Side-chain substitutions in a minibinder designed against SlyA

The target was the transcriptional regulator SlyA from Eubacteriales.

Target sequence: MKKDCIGNDIRILSHQIHRWIENSPNKKKIDSVTGANAWIIGYISDKTKNNEDVFQKDLEKNFEITRSTASKVVNLMVEKGMVERQSVPWDARLKKLILTDKGREIDELMLEDFSVVEETLSKGFSEQELEQFFDYMHRMQQNMKDGFCNIGLKK

Starting binder sequence: PPSVAERLRRRYEEHGAAAFLALAAMALSEGRLDPRARDAVEAILERLAREGNPRAAYFMLFELDR

This is the structural model for those sequences.
């Protein structure tokens, strides 16, 4: 009878998940329009949902980037049709950043892709089985953390 | 000046998950994450995902390259 190895099986599953993601049509679509700049879409989306305006100076300050870098990222997202600048009622010189409908669609696709992967992994398991699985996973994670402390290893 | 890892941790504490994820994504895209900074990012992402933050979960699964 074959003996399963926890570490090997986790590695195999992780590899299978990554191959699945790499072949995802949504991942390709997201990457084609955002490149390395998907982070700005998520940031604007979260702030807008919280009724917080986003200005370019907020990107500069909060992300410690130059005005030139912030302008480059914002201009690219505007050119791609993901973001637009909009005047605020109290100061015509000040422009907030908002997502377009296309930008909101991309943001939703990112979150939906995560859900699809999770649904695929969990297919056929009951809620009780998944609760037990997560308990096992968390206990193994804690064992690894305790092992580092017990032999004096730091990450 | 504080390390990249320290700045990322501070942004999470001051501005929440959205700012942290954006800063982490920029650092990753620019190749600025040395092994210690990468470990710090992963620890914060793990906490956020465990708390139910879907953007952290997405970032860990789809964007964080190992």

All structures and outcomes described here were computed, and none rests on a measured affinity.

The first variant introduced L61A into the starting design, which served as the template, and predicted affinity fell. Leu61, in helix 4 of the binder, had rested against the target's Ile17, Ile21, Phe114 and Val117. With alanine there, the binder could not be placed reliably, probably because a methyl group was too small to cover this hydrophobic patch.

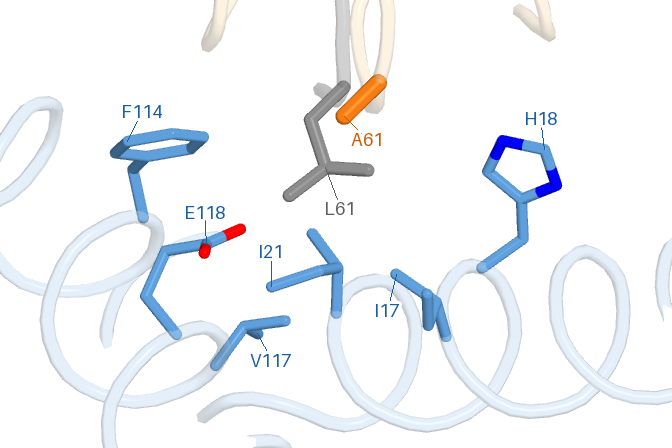
L61A beside target Ile17, Ile21, Phe114 and Val117, with the old side chain in gray, the new one in orange and target residues in blue. Here and below, any dashes link polar atoms that lie close in one sampled model; the discussion ignores those that don't recur across predictions.

The substitution E46F, in helix 3, left predicted affinity essentially unchanged and was not kept. The binder's Glu46 had formed a salt bridge with target Lys145, whereas phenylalanine found no lasting partner. Elsewhere, binder Arg50 came against target His138, and binder Leu61 parted from target Ile17. The salt bridge appeared dispensable.

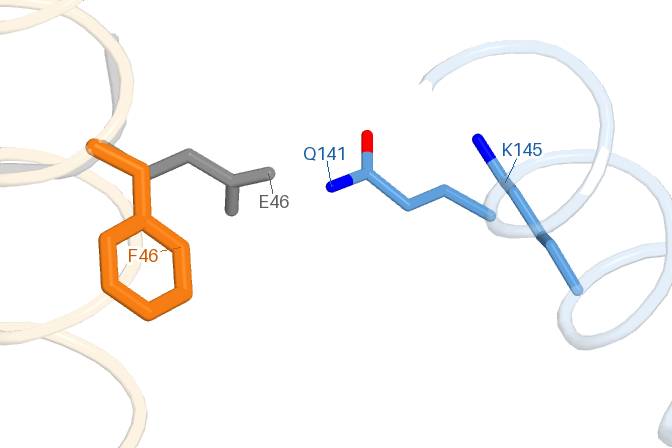
E46F near target Gln141 and Lys145.

A variant combining A25L and A57L was less likely to bind, by the model. The binder's Ala25, in helix 2, had lain against target Trp39, and its Ala57, in helix 4, against target Phe114. No dependable complex emerged with the leucines. There may have been too little room beside these aromatic rings, although neither substitution was tested alone.

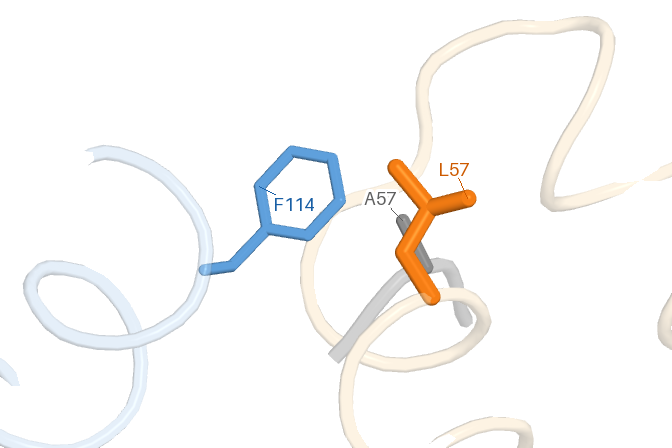
A57L beside target Phe114.

A22M gave a predicted loss. In the template, Ala22 of helix 2 sat against the target's Trp39 and Phe63, but the variant's position on the target was uncertain. Methionine often suits aromatic neighbours, so its length was a more plausible cause than its chemistry.

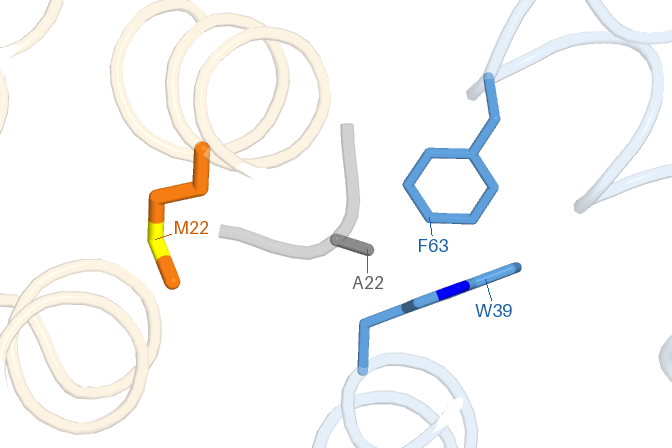
A22M, superimposed on the template's pose, with target Trp39 and Phe63.

With R55T, the design was expected to be a weaker binder. Arg55, in binder helix 4, had formed salt bridges with target Asp46 and Asp107, hydrogen-bonded to Ser45 and lain along Gly42 and Asp46. The threonine variant had no well-defined binding mode. A short, neutral side chain presumably could not replace these interactions, even though it removed a positive charge near target Lys49.

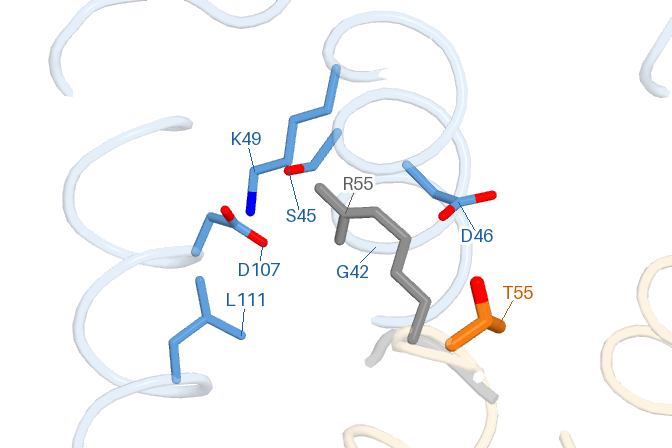
R55T among target Gly42, Ser45, Asp46, Lys49 and Asp107.

Predicted affinity fell when A19M and A22L were made together in helix 2. Binder Ala19 had only grazed target Tyr43 and Phe63, while binder Ala22 had fitted against target Trp39 and Phe63. The model could not settle on a bound arrangement. This agreed with A22M in suggesting limited space at position 22, but left the effect of Met19 unresolved.

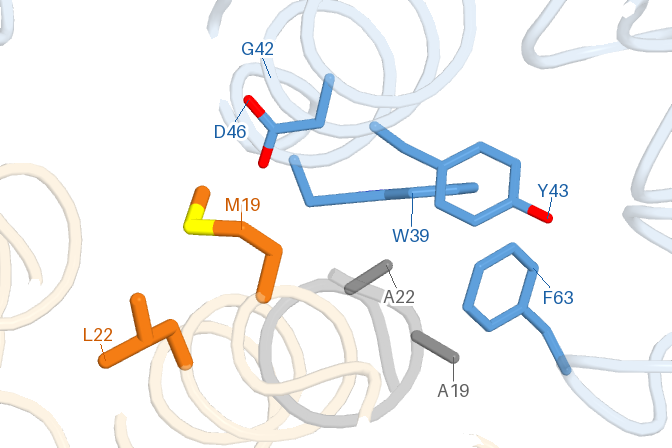
A19M and A22L, overlaid on the template's pose, with target Trp39, Tyr43 and Phe63.

The pair M26W and R55N produced a predicted loss. Met26, in binder helix 2, had nestled among the target's Trp39, Phe63 and Ile65, where a rigid indole might fit poorly. Asparagine at binder position 55, like threonine, lacked the charge to pair with target Asp46 and Asp107. The modelled complex was unreliable, and either substitution could have been responsible.

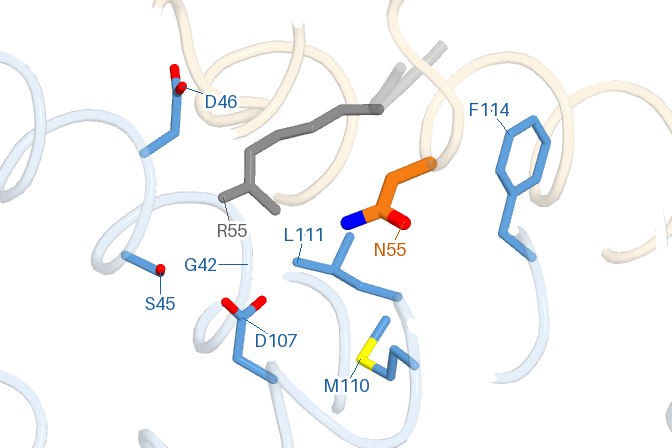
R55N with target Gly42, Ser45, Asp46 and Asp107.

By the model, L61Y made the design less likely to bind. No trustworthy arrangement replaced the packing of binder Leu61 against target Ile17, Ile21, Phe114 and Val117. Whereas alanine had removed bulk, tyrosine added a ring and a hydroxyl, and its long, polar tip may have been hard to accommodate on this nonpolar surface.

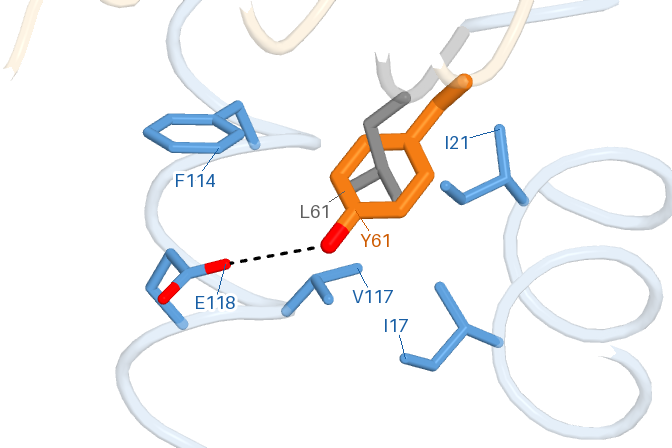
L61Y facing target Ile17, Ile21, Phe114 and Val117.

R11Q together with L61F made little difference to predicted affinity, so the starting design remained the template. In helix 1, Gln11 kept the arginine's hydrogen bond to the backbone of target Asn62 but lost its packing and salt bridge with Glu64. Binder Phe61 lay against target Ile17 and Phe114 and made a backbone hydrogen bond to His18, while binder Phe62 withdrew from target Asp113 and Phe114. Tolerance of phenylalanine suggested that tyrosine's hydroxyl had been the difficulty, although the paired substitutions could have offset each other.

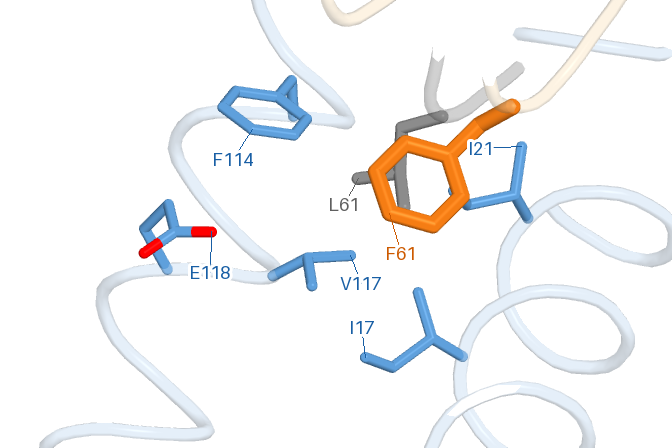
L61F with target Ile17, Ile21, Phe114 and Val117.

R50D was neutral in the prediction and was not carried forward. Arg50, in binder helix 3, had placed a positive charge close to target Lys145, and aspartate made no persistent contact. Removing that possible repulsion brought no evident benefit, which, as with E46F, suggested that this part of the interface mattered little.

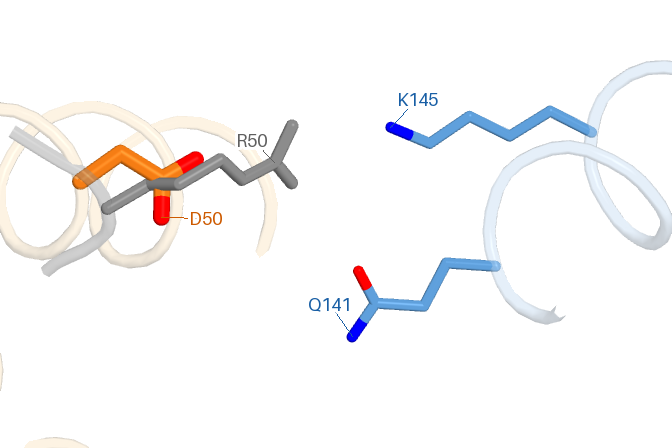
R50D near target Gln141 and Lys145.

The F62K variant was expected to be a weaker binder. Phe62, in helix 4, had covered the target's Ile21, Phe114 and Val117 and also contacted Lys27 and Asp113. With lysine, the binder's placement became doubtful. A charged amine was probably a poor replacement for an aromatic ring on this largely hydrophobic surface.

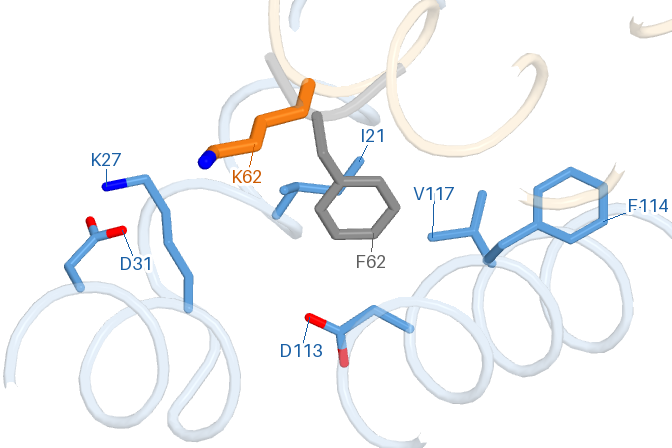
F62K among target Ile21, Lys27, Asp113, Phe114 and Val117.

H15D brought a large predicted gain, and this variant became the template. His15, in binder helix 1, had only brushed target Asn62, whereas aspartate formed a salt bridge with target Lys61. The contacts of helix 2 also shifted. Binder Ala22 met target Asn62, and binder Leu23 gained a backbone-to-backbone hydrogen bond with that residue while moving from target Phe63 to Glu64. The binder's Ala22 and Met26 both left target Trp39. The new charge pair plausibly anchored the binder along this stretch of the target.

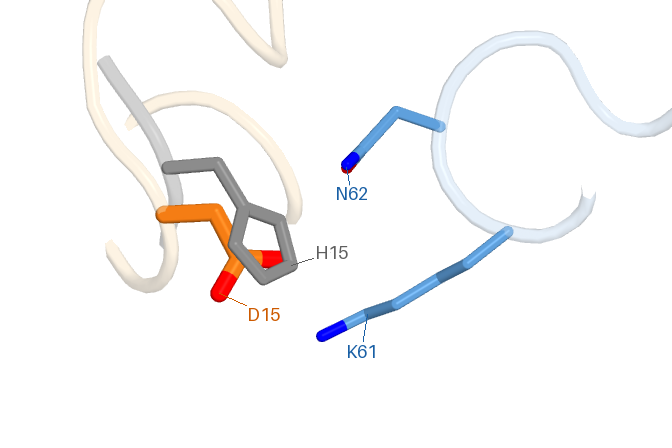
H15D beside target Lys61 and Asn62.

With S29R and A49I, predicted affinity rose, and both substitutions entered the template. Ser29, in binder helix 2, had scarcely reached Ala36 in a target loop, but arginine lay against that residue and hydrogen-bonded to its backbone. A salt bridge between binder Glu63 and target Lys27, seen in the starting design, also reappeared. Position 49, in helix 3, had no stable target contact before or after. Arg29 was therefore the more obvious contributor, although its effect was not isolated.

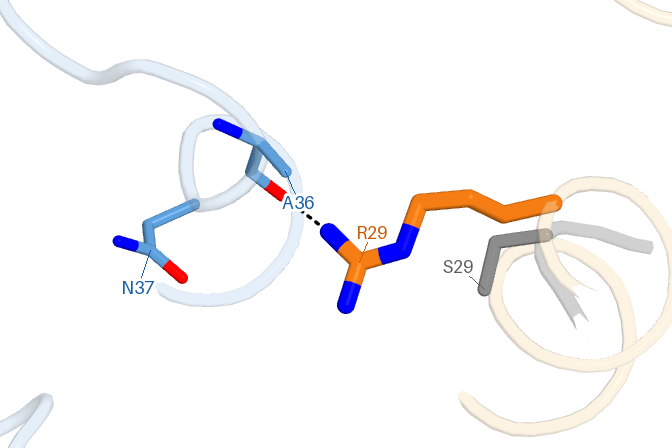
S29R next to target Ala36 and Asn37.

Predicted affinity held roughly level with R29K and F62I, and neither was adopted. Binder Lys29 lost the arginine's hydrogen bond and only skimmed target Ala36. Binder Ile62 retained contact with target Ile21 but gave up Asp113, Phe114 and Val117. The binder's Glu46 regained its salt bridge to target Lys145, while its Arg55 and Glu63 lost target Leu111 and Lys27, respectively. These thinner contacts did not readily explain the neutral result, though keeping a positive charge at 29 and a hydrophobic residue at 62 may have sufficed.

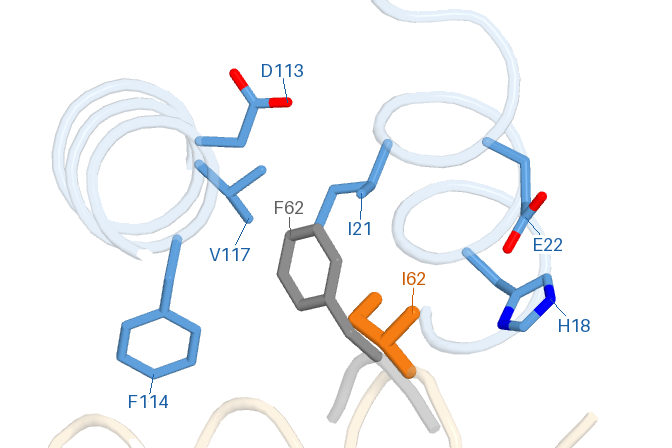
F62I with target Ile21, Asp113, Phe114 and Val117.

Combining L23R with R29D in helix 2 made the design far less likely to bind, by the model. Binder Arg23 contacted target Phe63 and formed a salt bridge with Glu64, but lacked the leucine's backbone hydrogen bond to Asn62. Binder Asp29 hardly reached target Ala36. Although some packing appeared elsewhere, the salt bridges from binder Asp15 to target Lys61 and from binder Glu63 to target Lys27 disappeared. The new charge pair seemed a poor exchange for this network, but neither substitution could be blamed alone.

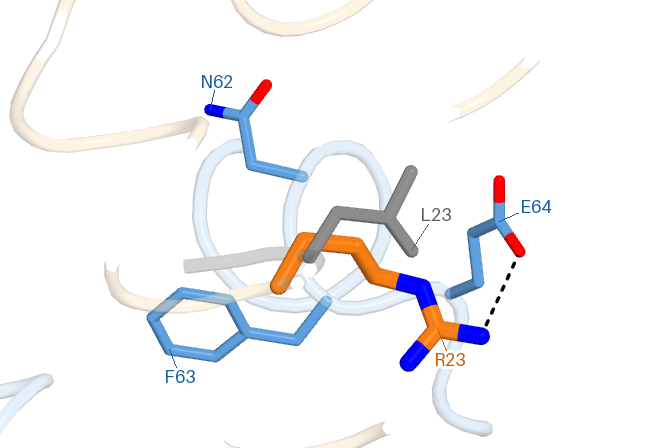
L23R alongside target Asn62, Phe63 and Glu64.

D15S caused predicted affinity to fall sharply. Serine could not reproduce the salt bridge between binder Asp15 and target Lys61, and the model found no convincing complex. Since both histidine and the small, polar serine fared much worse than aspartate, the advantage at this position probably came from negative charge rather than reduced size.

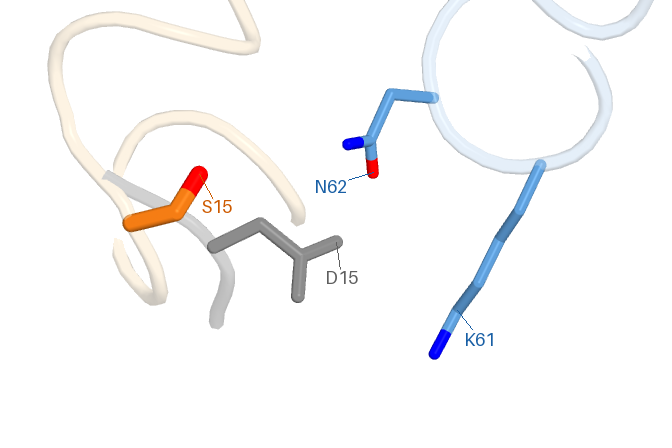
D15S beside target Lys61 and Asn62.

A variant carrying R7N and R11Q was expected to be a much weaker binder. Both arginines of helix 1 had formed salt bridges with target Glu64, and neither amide preserved them, although binder Gln11 still hydrogen-bonded to the backbone of target Asn62. Among other rearrangements, binder Arg29 lost its hydrogen bond to target Ala36. R11Q had been tolerated alongside L61F while Arg7 remained, so target Glu64 may have needed at least one positive partner. That comparison was tentative because the templates differed.

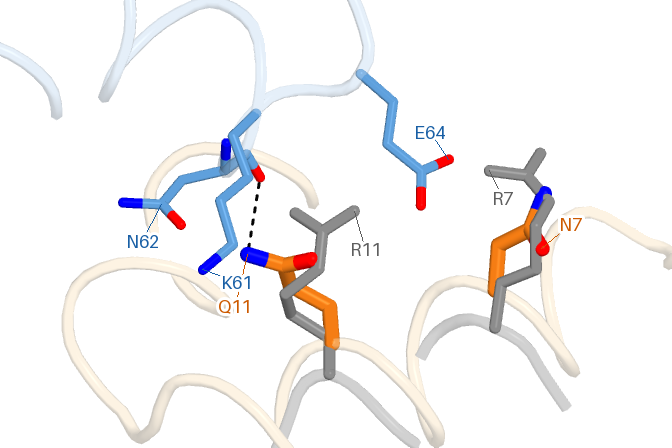
R7N and R11Q with target Lys61, Asn62 and Glu64.

P54I resulted in a large predicted loss, and the template was retained. Pro54, in binder helix 4, had made only glancing contact with target Leu111, yet the isoleucine variant could not be positioned with any certainty. The contacts did not account for this. Proline may have helped to shape the start of the helix that presented Arg55, or the branched replacement may have crowded the interface.

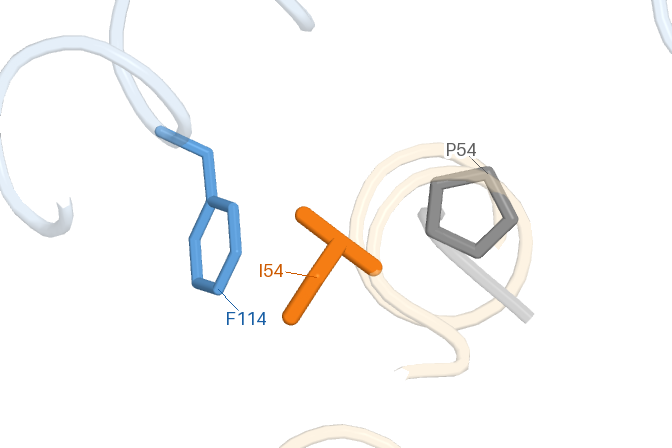
P54I, placed onto the template's pose, with target Phe114.

The best design overall carried H15D, S29R and A49I. It had a confidently modelled interface and was expected to be a much stronger binder than the starting design.

Final binder sequence: PPSVAERLRRRYEEDGAAAFLALAAMALREGRLDPRARDAVEAILERLIREGNPRAAYFMLFELDR

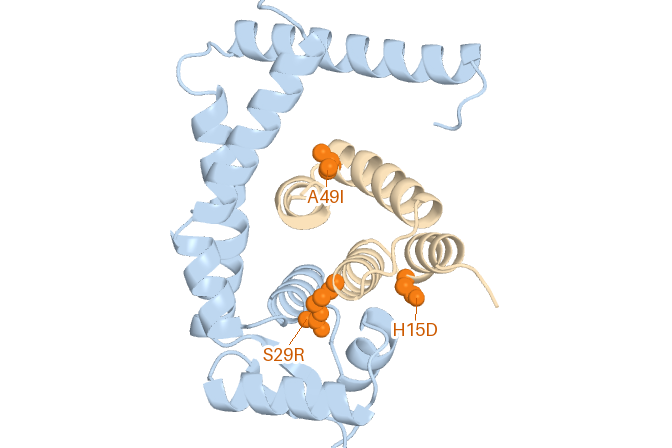
The whole final complex, with the target in pale blue, the binder in pale orange and side chains that differ from the start as orange spheres.

Taken together, the predictions favored a binder whose helix 1 complemented the charges from target Lys61 to Glu64. The clearest preference was for aspartate at binder position 15, opposite the lysine, accompanied by arginines at 7 and 11, opposite the glutamate. In helix 2, the favored arrangement had Leu23 along target Asn62 and Glu64, methionine at 26 against target Phe63, and a long, positive side chain at 29 near target Ala36, although this evidence came from paired substitutions. In helix 4, the model preferred proline at 54, arginine at 55 for target Asp46 and Asp107, and substantial hydrophobic residues for the patch around target Ile21 and Phe114. Leucine or phenylalanine appeared acceptable at binder position 61, and phenylalanine or isoleucine at 62.

The predictions disfavored removing the charge at binder position 15 or 55, or at 7 and 11 together, as well as placing alanine or tyrosine at 61 or lysine at 62. They also argued against enlarging the binder's Ala22, or Ala25 and Ala57 together, where small side chains lay close to the target's aromatic rings. The substitutions tried at positions 46 and 50 of helix 3, near target Lys145, made little difference to predicted binding.